Mutations in a minibinder designed against ubiquitin-conjugating enzyme E2 2

The target was ubiquitin-conjugating enzyme E2 2, with the sequence: MSTPARRRLMRDFKRMQQDAPSGVSASPLPDNVMSWNAVIIGPADTPFEDGTFRLVLQFDEQYPNKPPTVKFTSEMFHPNVYASGELCLDILQNRWSPTYDVASILTSVQSLLNDPNISSPANVEAANLYKDHRSQYVKRVKQTVETSWNEDELEEDEE

The starting minibinder had the sequence: RRRRRRLRARIRIIKALIEIYEAQLSRPSGDPEFQELFKKQYRRLKKQFEEFEREYEEEEEEEQ

Predicted starting complex, target first:
């Protein structure tokens, strides 16, 4: 029998197919609809422009009453992204609402890329560069953009 | 030059997603409704891939 969480994820997937926000893509893993792969394209006119950033979203049976965990698997340099790739965003914590879905989560993450919250950073170095050394911040971000483009070209399964 | 390299990188990412979906469609599914949605997404990704490839070719022609 389908659970409430699985039925909601079905609707979220259908929405992503029919009306995905610009620059994002997401789908469940082949064998586990509670785990999703996502891709966010860095917005134009931002330091992240054209970056191709990969994420995983992990749900459980309490969704949509509980937010998913969201983690970047691409290398990131951003004040609100931990070294582990885990994302620090208020709607994924104390400001979650069951009305949010995968599309709105990804849109919020995309918006966070160019509007960091430096009050309570997950990455202090990135926050300090953003505040006090903006050109160096941009340089570091653009390095991750380049890395995101080369991930498949550099990563070969050589044995 | 730089723009075409970025388009190529995006084409690669979409191609990798398509390969993942092709592997998915070859497996038994425990949820037929999800399987149909996977098929729809696969078709959309293939269409998007073709559109990006066309855009890449058009930019190559414009550079003359």

Every structure and every verdict on binding came from computation, not measurement.

1. The first candidate carried Q24H in helix 1 of the starting design, which could not be placed reliably on the target and so offered no contacts to assign to Q24. The mutation was predicted to be very helpful, and this candidate became the parent, the design on which further mutations were made. H24 lay against target P30. A flat ring suits the face of a proline, and this pairing probably helped to anchor the helix.

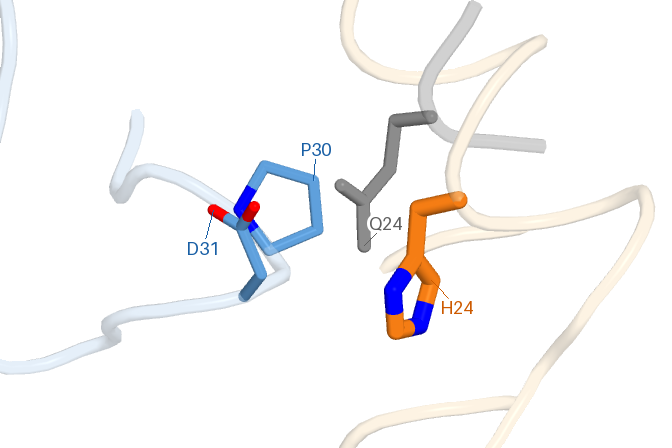
Q24H beside target P30 and D31, with the old side chain in gray, the new one in orange and target residues in blue. These views use one predicted model apiece and draw its polar contacts as dashes; the text goes by what most predictions agree on, which may be fewer bonds.

2. F38T replaced a helix 2 residue that touched target F13, P30 and V33. It was predicted to be very harmful. The candidate had no dependable position on the target, probably because a small, polar threonine could not cover this hydrophobic patch.

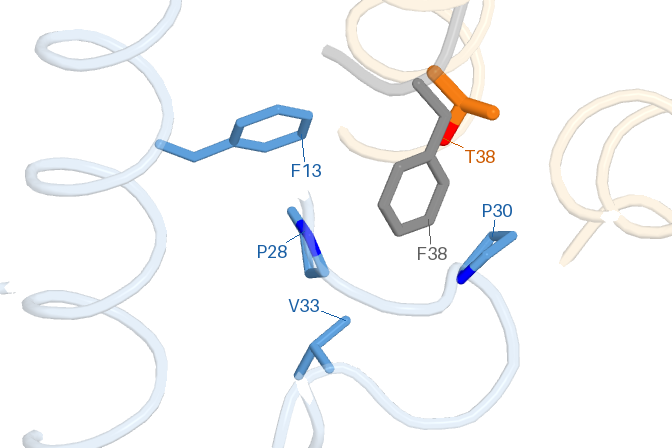
F38T, superimposed on the parent's pose, with target F13, P28, P30 and V33.

3. R5F and Y21M were made together in helix 1. R5 had formed a salt bridge with target E146 and a hydrogen bond to target N150, while Y21 had rested on target P30 and hydrogen-bonded to the backbone of target P28. The pair was predicted to do substantial harm, and no reliable binding mode remained. Neither new side chain could reproduce those polar bonds, so either loss may have been responsible.

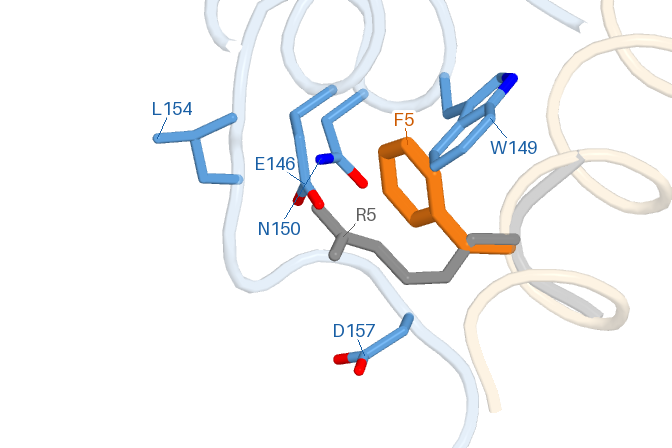
R5F, superimposed on the parent's pose, near target E146, W149 and N150.

4. E33K reversed the charge of a helix 2 residue lying against target M10. The prediction was strongly harmful. K33 still touched M10, but other contacts were rearranged, with binder R5 losing its hydrogen bond to target N150 and binder Y21 switching its own from target P28 to S27. The local packing did not explain the result, although repulsion from the nearby target R6 and K14 may have contributed.

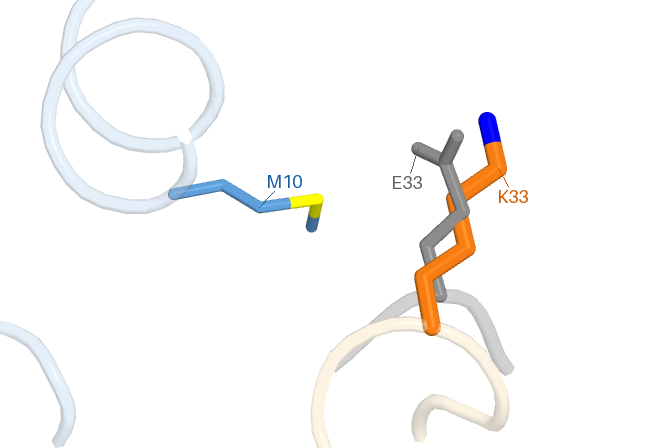
E33K beside target M10.

5. This candidate combined I13M and I20V in helix 1, where I13 had contacted target V39 and R54, and I20 target P30. It was predicted to be harmful. The binder shifted, bringing M13 onto target V24, S25, V39 and I41 and V20 onto target N37, while binder R5 lost its bonds to target E146 and N150. The altered shapes may have favored a poorer seating of the helix against the target's sheet.

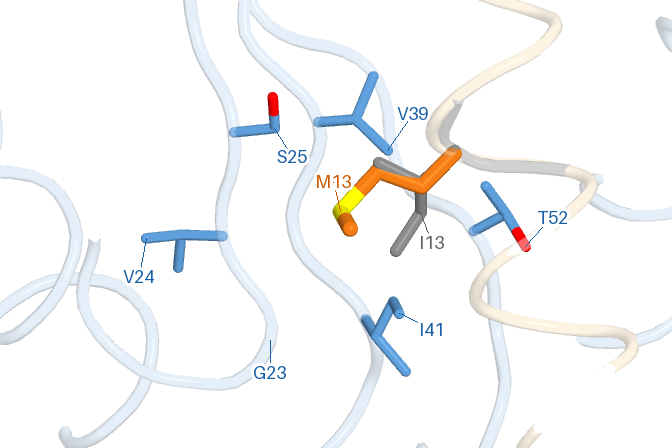
I13M near target V24, S25, V39 and I41, with the parent superimposed on the new pose.

6. R2N was paired with I13L. R2, in the N-terminal loop, had formed a salt bridge with target E146 and touched target W149, and I13 had lain on target V39 and R54. Together they were predicted to be very harmful. N2 made no lasting contact, L13 kept only V39, and binder K40 and Q41 lost interactions with target Q17. Both replacements of I13 had given up R54, hinting that isoleucine fitted best, but neither was tested alone.

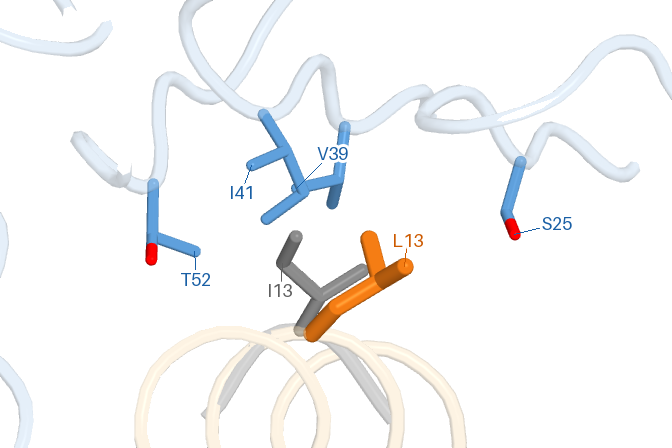
I13L near target S25, V39, I41 and T52, with the parent superimposed on the new pose.

7. A9N and F34S altered both helices, at an alanine touching target W149 and a phenylalanine touching target M10 and V33. Severe harm was predicted, and the binder could no longer be placed with confidence. Each mutation set a polar group against a largely nonpolar surface, which could plausibly account for the result.

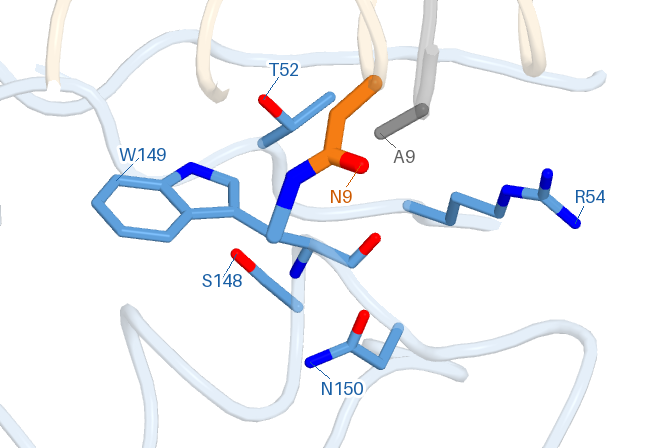
A9N near target T52, R54 and W149.

8. R12A and L37M came next. R12 in helix 1 had formed a salt bridge with target E156, while L37 in helix 2 had sat among target M10, F13 and K14, with a backbone hydrogen bond to target Q17. The combination was predicted to be highly harmful and left no well-defined complex. The lost charge pair, a poorer fit of the flexible methionine, or both may have been the cause.

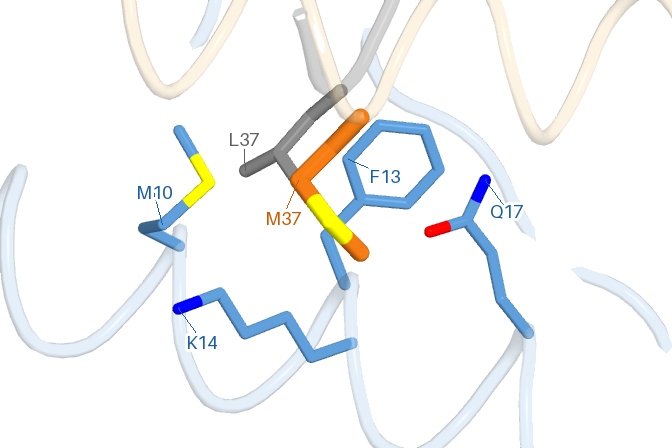
L37M among target M10, F13, K14 and Q17.

9. R10M changed a helix 1 residue resting on target I41, and F38L changed the ring that met target F13, P30 and V33. This pair was predicted to be very harmful, with no trustworthy pose. As with threonine, leucine may have been too small to replace F38, although a contribution from R10M could not be excluded.

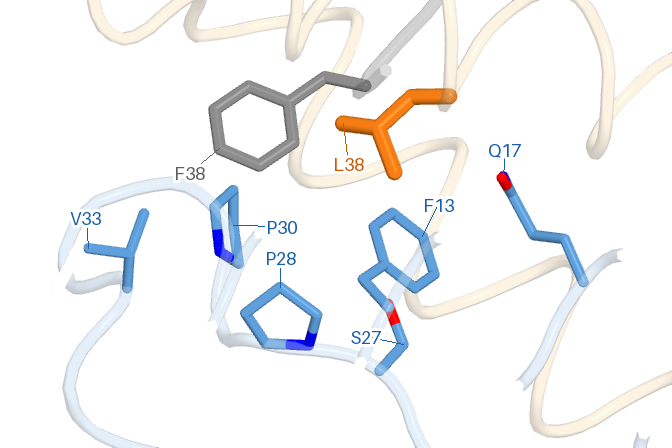
F38L near target F13, P28, P30 and V33.

10. K40P was introduced in helix 2, where the lysine had leaned on target Q17. The model predicted a very harmful effect and found no secure placement. Proline lacks the backbone amide hydrogen that a helix needs, so distortion of helix 2 was a likelier cause than loss of the lysine contact.

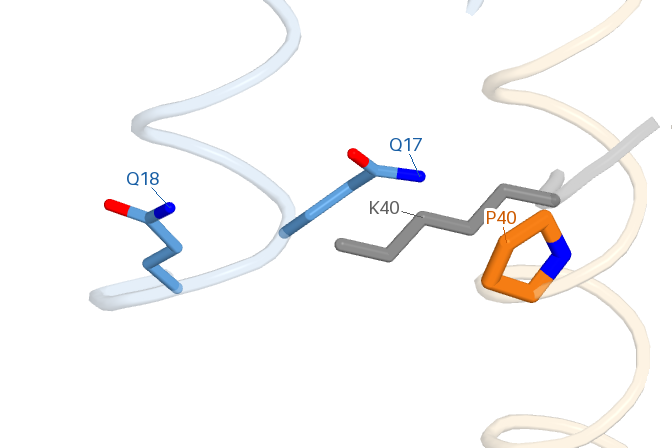
K40P beside target Q17 and Q18.

11. R10N and L37D replaced the arginine on target I41 and the leucine among target M10, F13 and K14. They were predicted to be strongly harmful, and the binder's position became uncertain. Burying a carboxylate against methionine and phenylalanine would be expected to be costly, though the shorter side chain at binder position 10 may also have mattered.

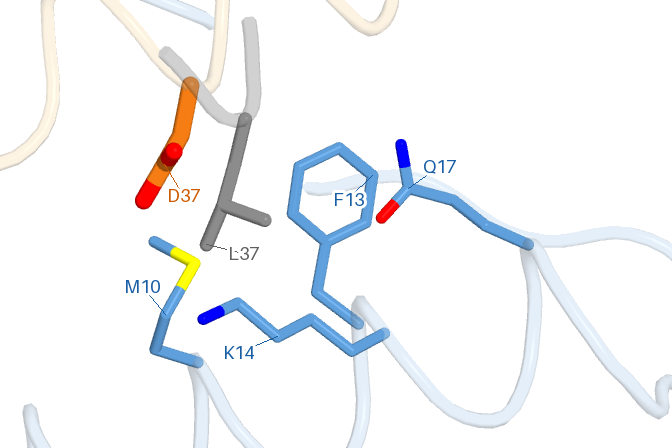
L37D among target M10, F13, K14 and Q17.

12. H24E exchanged the histidine lying on target P30 for glutamate. It was predicted to be very harmful. As with the original glutamine, no reliable pose emerged, which supported the inference that a ring suited this site better than a flexible polar chain. The neighboring target D31 may also have repelled the new charge.

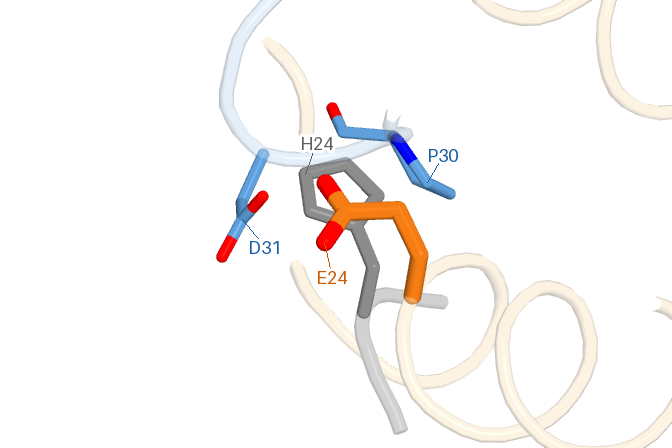
H24E beside target P30 and D31.

13. A9V and K40N changed residues that touched target W149 and Q17, respectively. A large harmful effect was predicted. V9 reached target T52 as well as W149, but N40 only grazed Q17. Binder I13 also left target V39, and binder Q41 lost its hydrogen bonds to target Q17 and S27. The bulkier valine may have displaced helix 1, or the asparagine may have loosened the seating of helix 2.

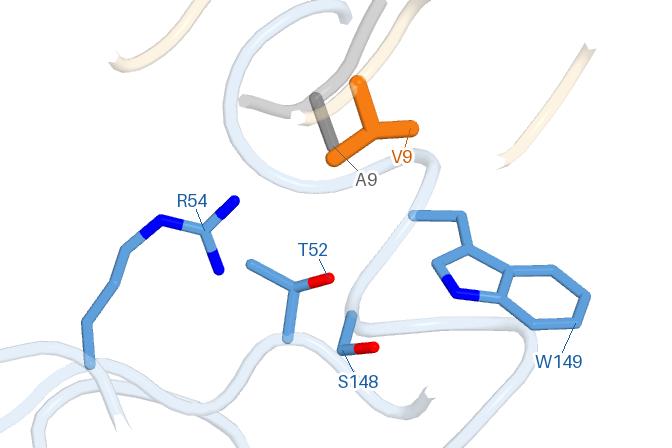
A9V near target T52, R54, S148 and W149.

14. R2M was combined with Q41E. R2 had engaged target E146 and W149, while Q41 in helix 2 had touched target F13 and hydrogen-bonded to target Q17 and S27. The pair was predicted to be helpful, and this candidate, which retained H24, became the parent. M2 had no persistent contact, whereas E41 kept the glutamine's interactions and also packed against S27. Binder Y21 and F34 gained contacts with target S27 and F13, respectively, although binder R44 left target Q17. Glutamate may have been the better hydrogen-bond acceptor, but the effects of the two mutations were not separated.

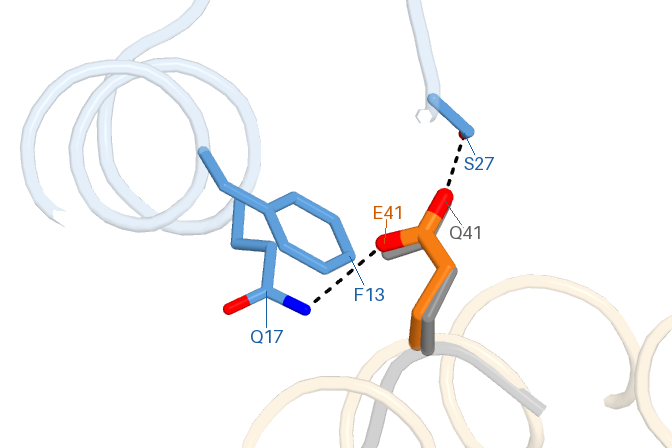
Q41E with target F13, Q17 and S27.

15. R3E and E41H were made in the new parent, where the loop residue R3 had no regular partner and E41 engaged target F13, Q17 and S27. The outcome was predicted to be very harmful, without a credible binding mode. Histidine may have been unable to match the hydrogen bonds open to glutamine and glutamate, though the charge reversal near the target's acidic C-terminal region could also have contributed.

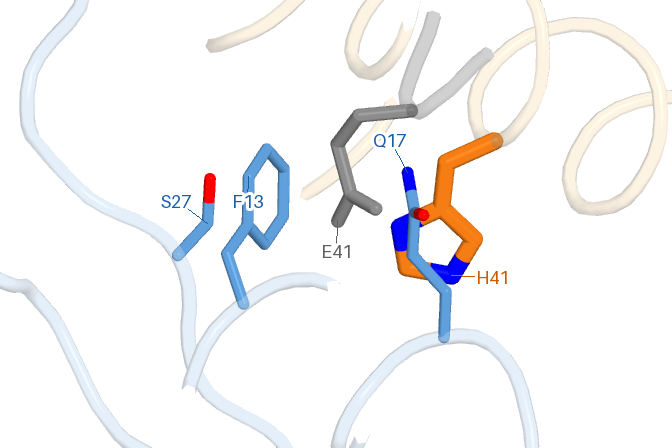
E41H with target F13, Q17 and S27.

16. L17V shortened a helix 1 residue that only brushed target N37. It was predicted to be harmless but brought no gain, so the parent was kept. V17 just reached target S27, while binder Y21 lost its packing there and binder E41 its hydrogen bond to that serine. Position 17 apparently bore little of the interface.

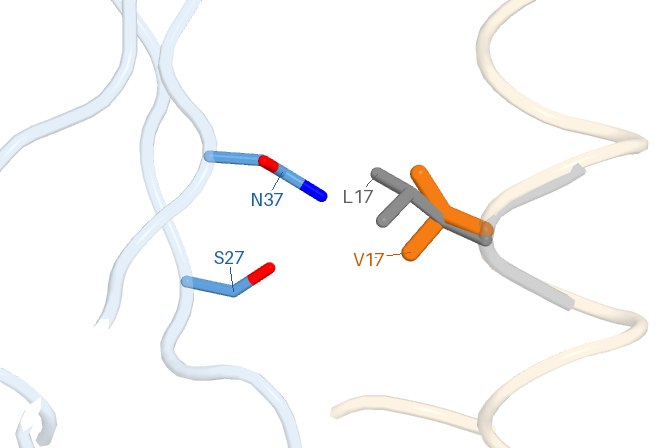
L17V near target S27 and N37.

17. A9N was paired with R10K, at positions where A9 had touched target W149 and R10 had touched target I41 and T52. The mutations were predicted to be severely harmful. The binder moved, with N9 meeting target I41 and hydrogen-bonding to target D50, and K10 finding no steady partner. Binder R5 traded its salt bridge with target E146 for one with D50. Every enlargement of A9 had accompanied predicted harm, suggesting limited room beside W149, although each came with a second mutation.

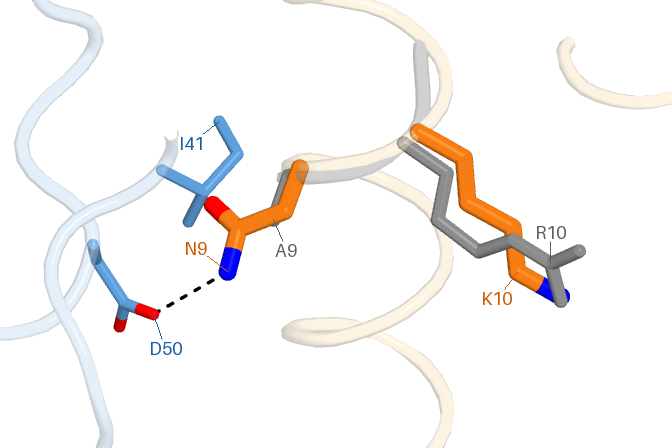
A9N and R10K near target I41 and D50, with the parent superimposed on the new pose.

18. P28G altered the loop between the binder's helices, where the proline had no sustained contact with the target. The prediction was neutral, and the mutation was not carried forward. G28 likewise had no partner, and contacts elsewhere were both gained and lost, with a new salt bridge joining binder D31 to target R6. The position probably tolerated change because it lay outside the interface.

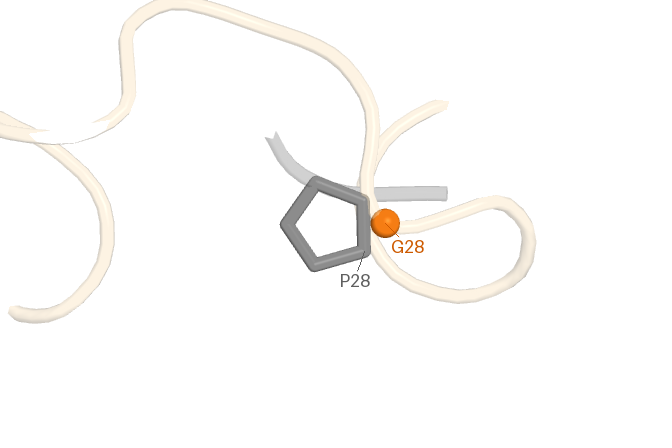
P28G in the binder, with no target residue near enough to be drawn.

19. F34L replaced a helix 2 ring that contacted target R6, M10, F13 and V33. This was predicted to be harmless, with no advantage, and the parent stood. L34 kept M10 and V33, and binder R12 gained a salt bridge with target D152. A smaller hydrophobic residue seemed sufficient here, whereas the polar serine tried earlier may not have been.

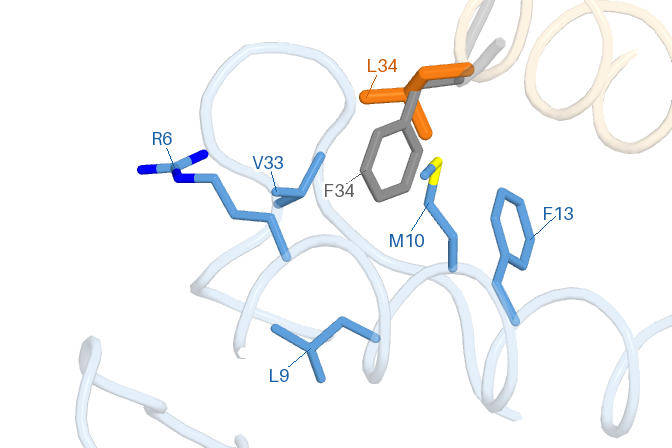
F34L near target R6, M10, F13 and V33.

The best design overall was candidate 14, which carried R2M, Q24H and Q41E. It had a confidently modelled interface and was predicted to be far better than the starting design. Its sequence was: RMRRRRLRARIRIIKALIEIYEAHLSRPSGDPEFQELFKKEYRRLKKQFEEFEREYEEEEEEEQ

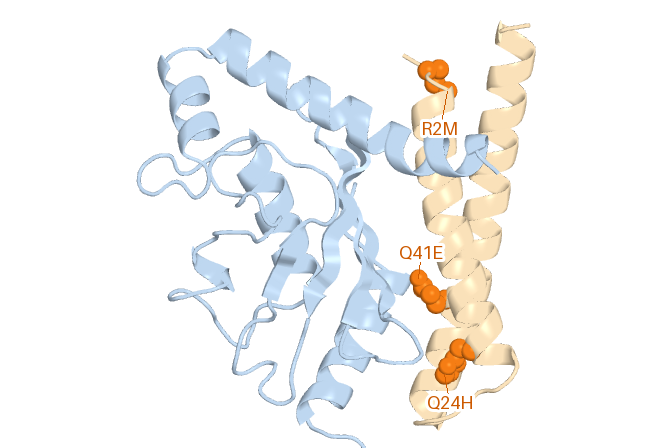
The final complex, with the target in pale blue, the binder in pale orange and the side chains that differ from the start as orange spheres.

The predictions favored a binder that covered the hydrophobic surface formed by target M10, F13, P30 and V33. The clearest evidence, from single mutations, supported rings at two binder positions: H24, which lay on target P30 and in the final model hydrogen-bonded to target D31, and F38, which spanned target F13, P30 and V33. Binder I20, Y21, F34 and L37 completed this cover, with leucine an acceptable substitute at position 34. At its edge, binder position 41 appeared to suit a hydrogen-bond acceptor for target Q17 and S27, a role filled by glutamate in the best design.

Along helix 1, the preferences were less certain because they came from paired mutations. They pointed to arginine at binder position 5 for target E146 and N150, a small residue at 9 against target W149, arginine at 10 across target I41 and T52, and isoleucine at 13 on target V39 and R54. Binder positions 17 and 28 tolerated the substitutions tried, and the salt bridge from position 2 was dispensable. The predictions disfavored lysine at binder position 33, proline within helix 2, loss of the ring at 24 or 38, and, more tentatively, polar or charged side chains at 34 and 37.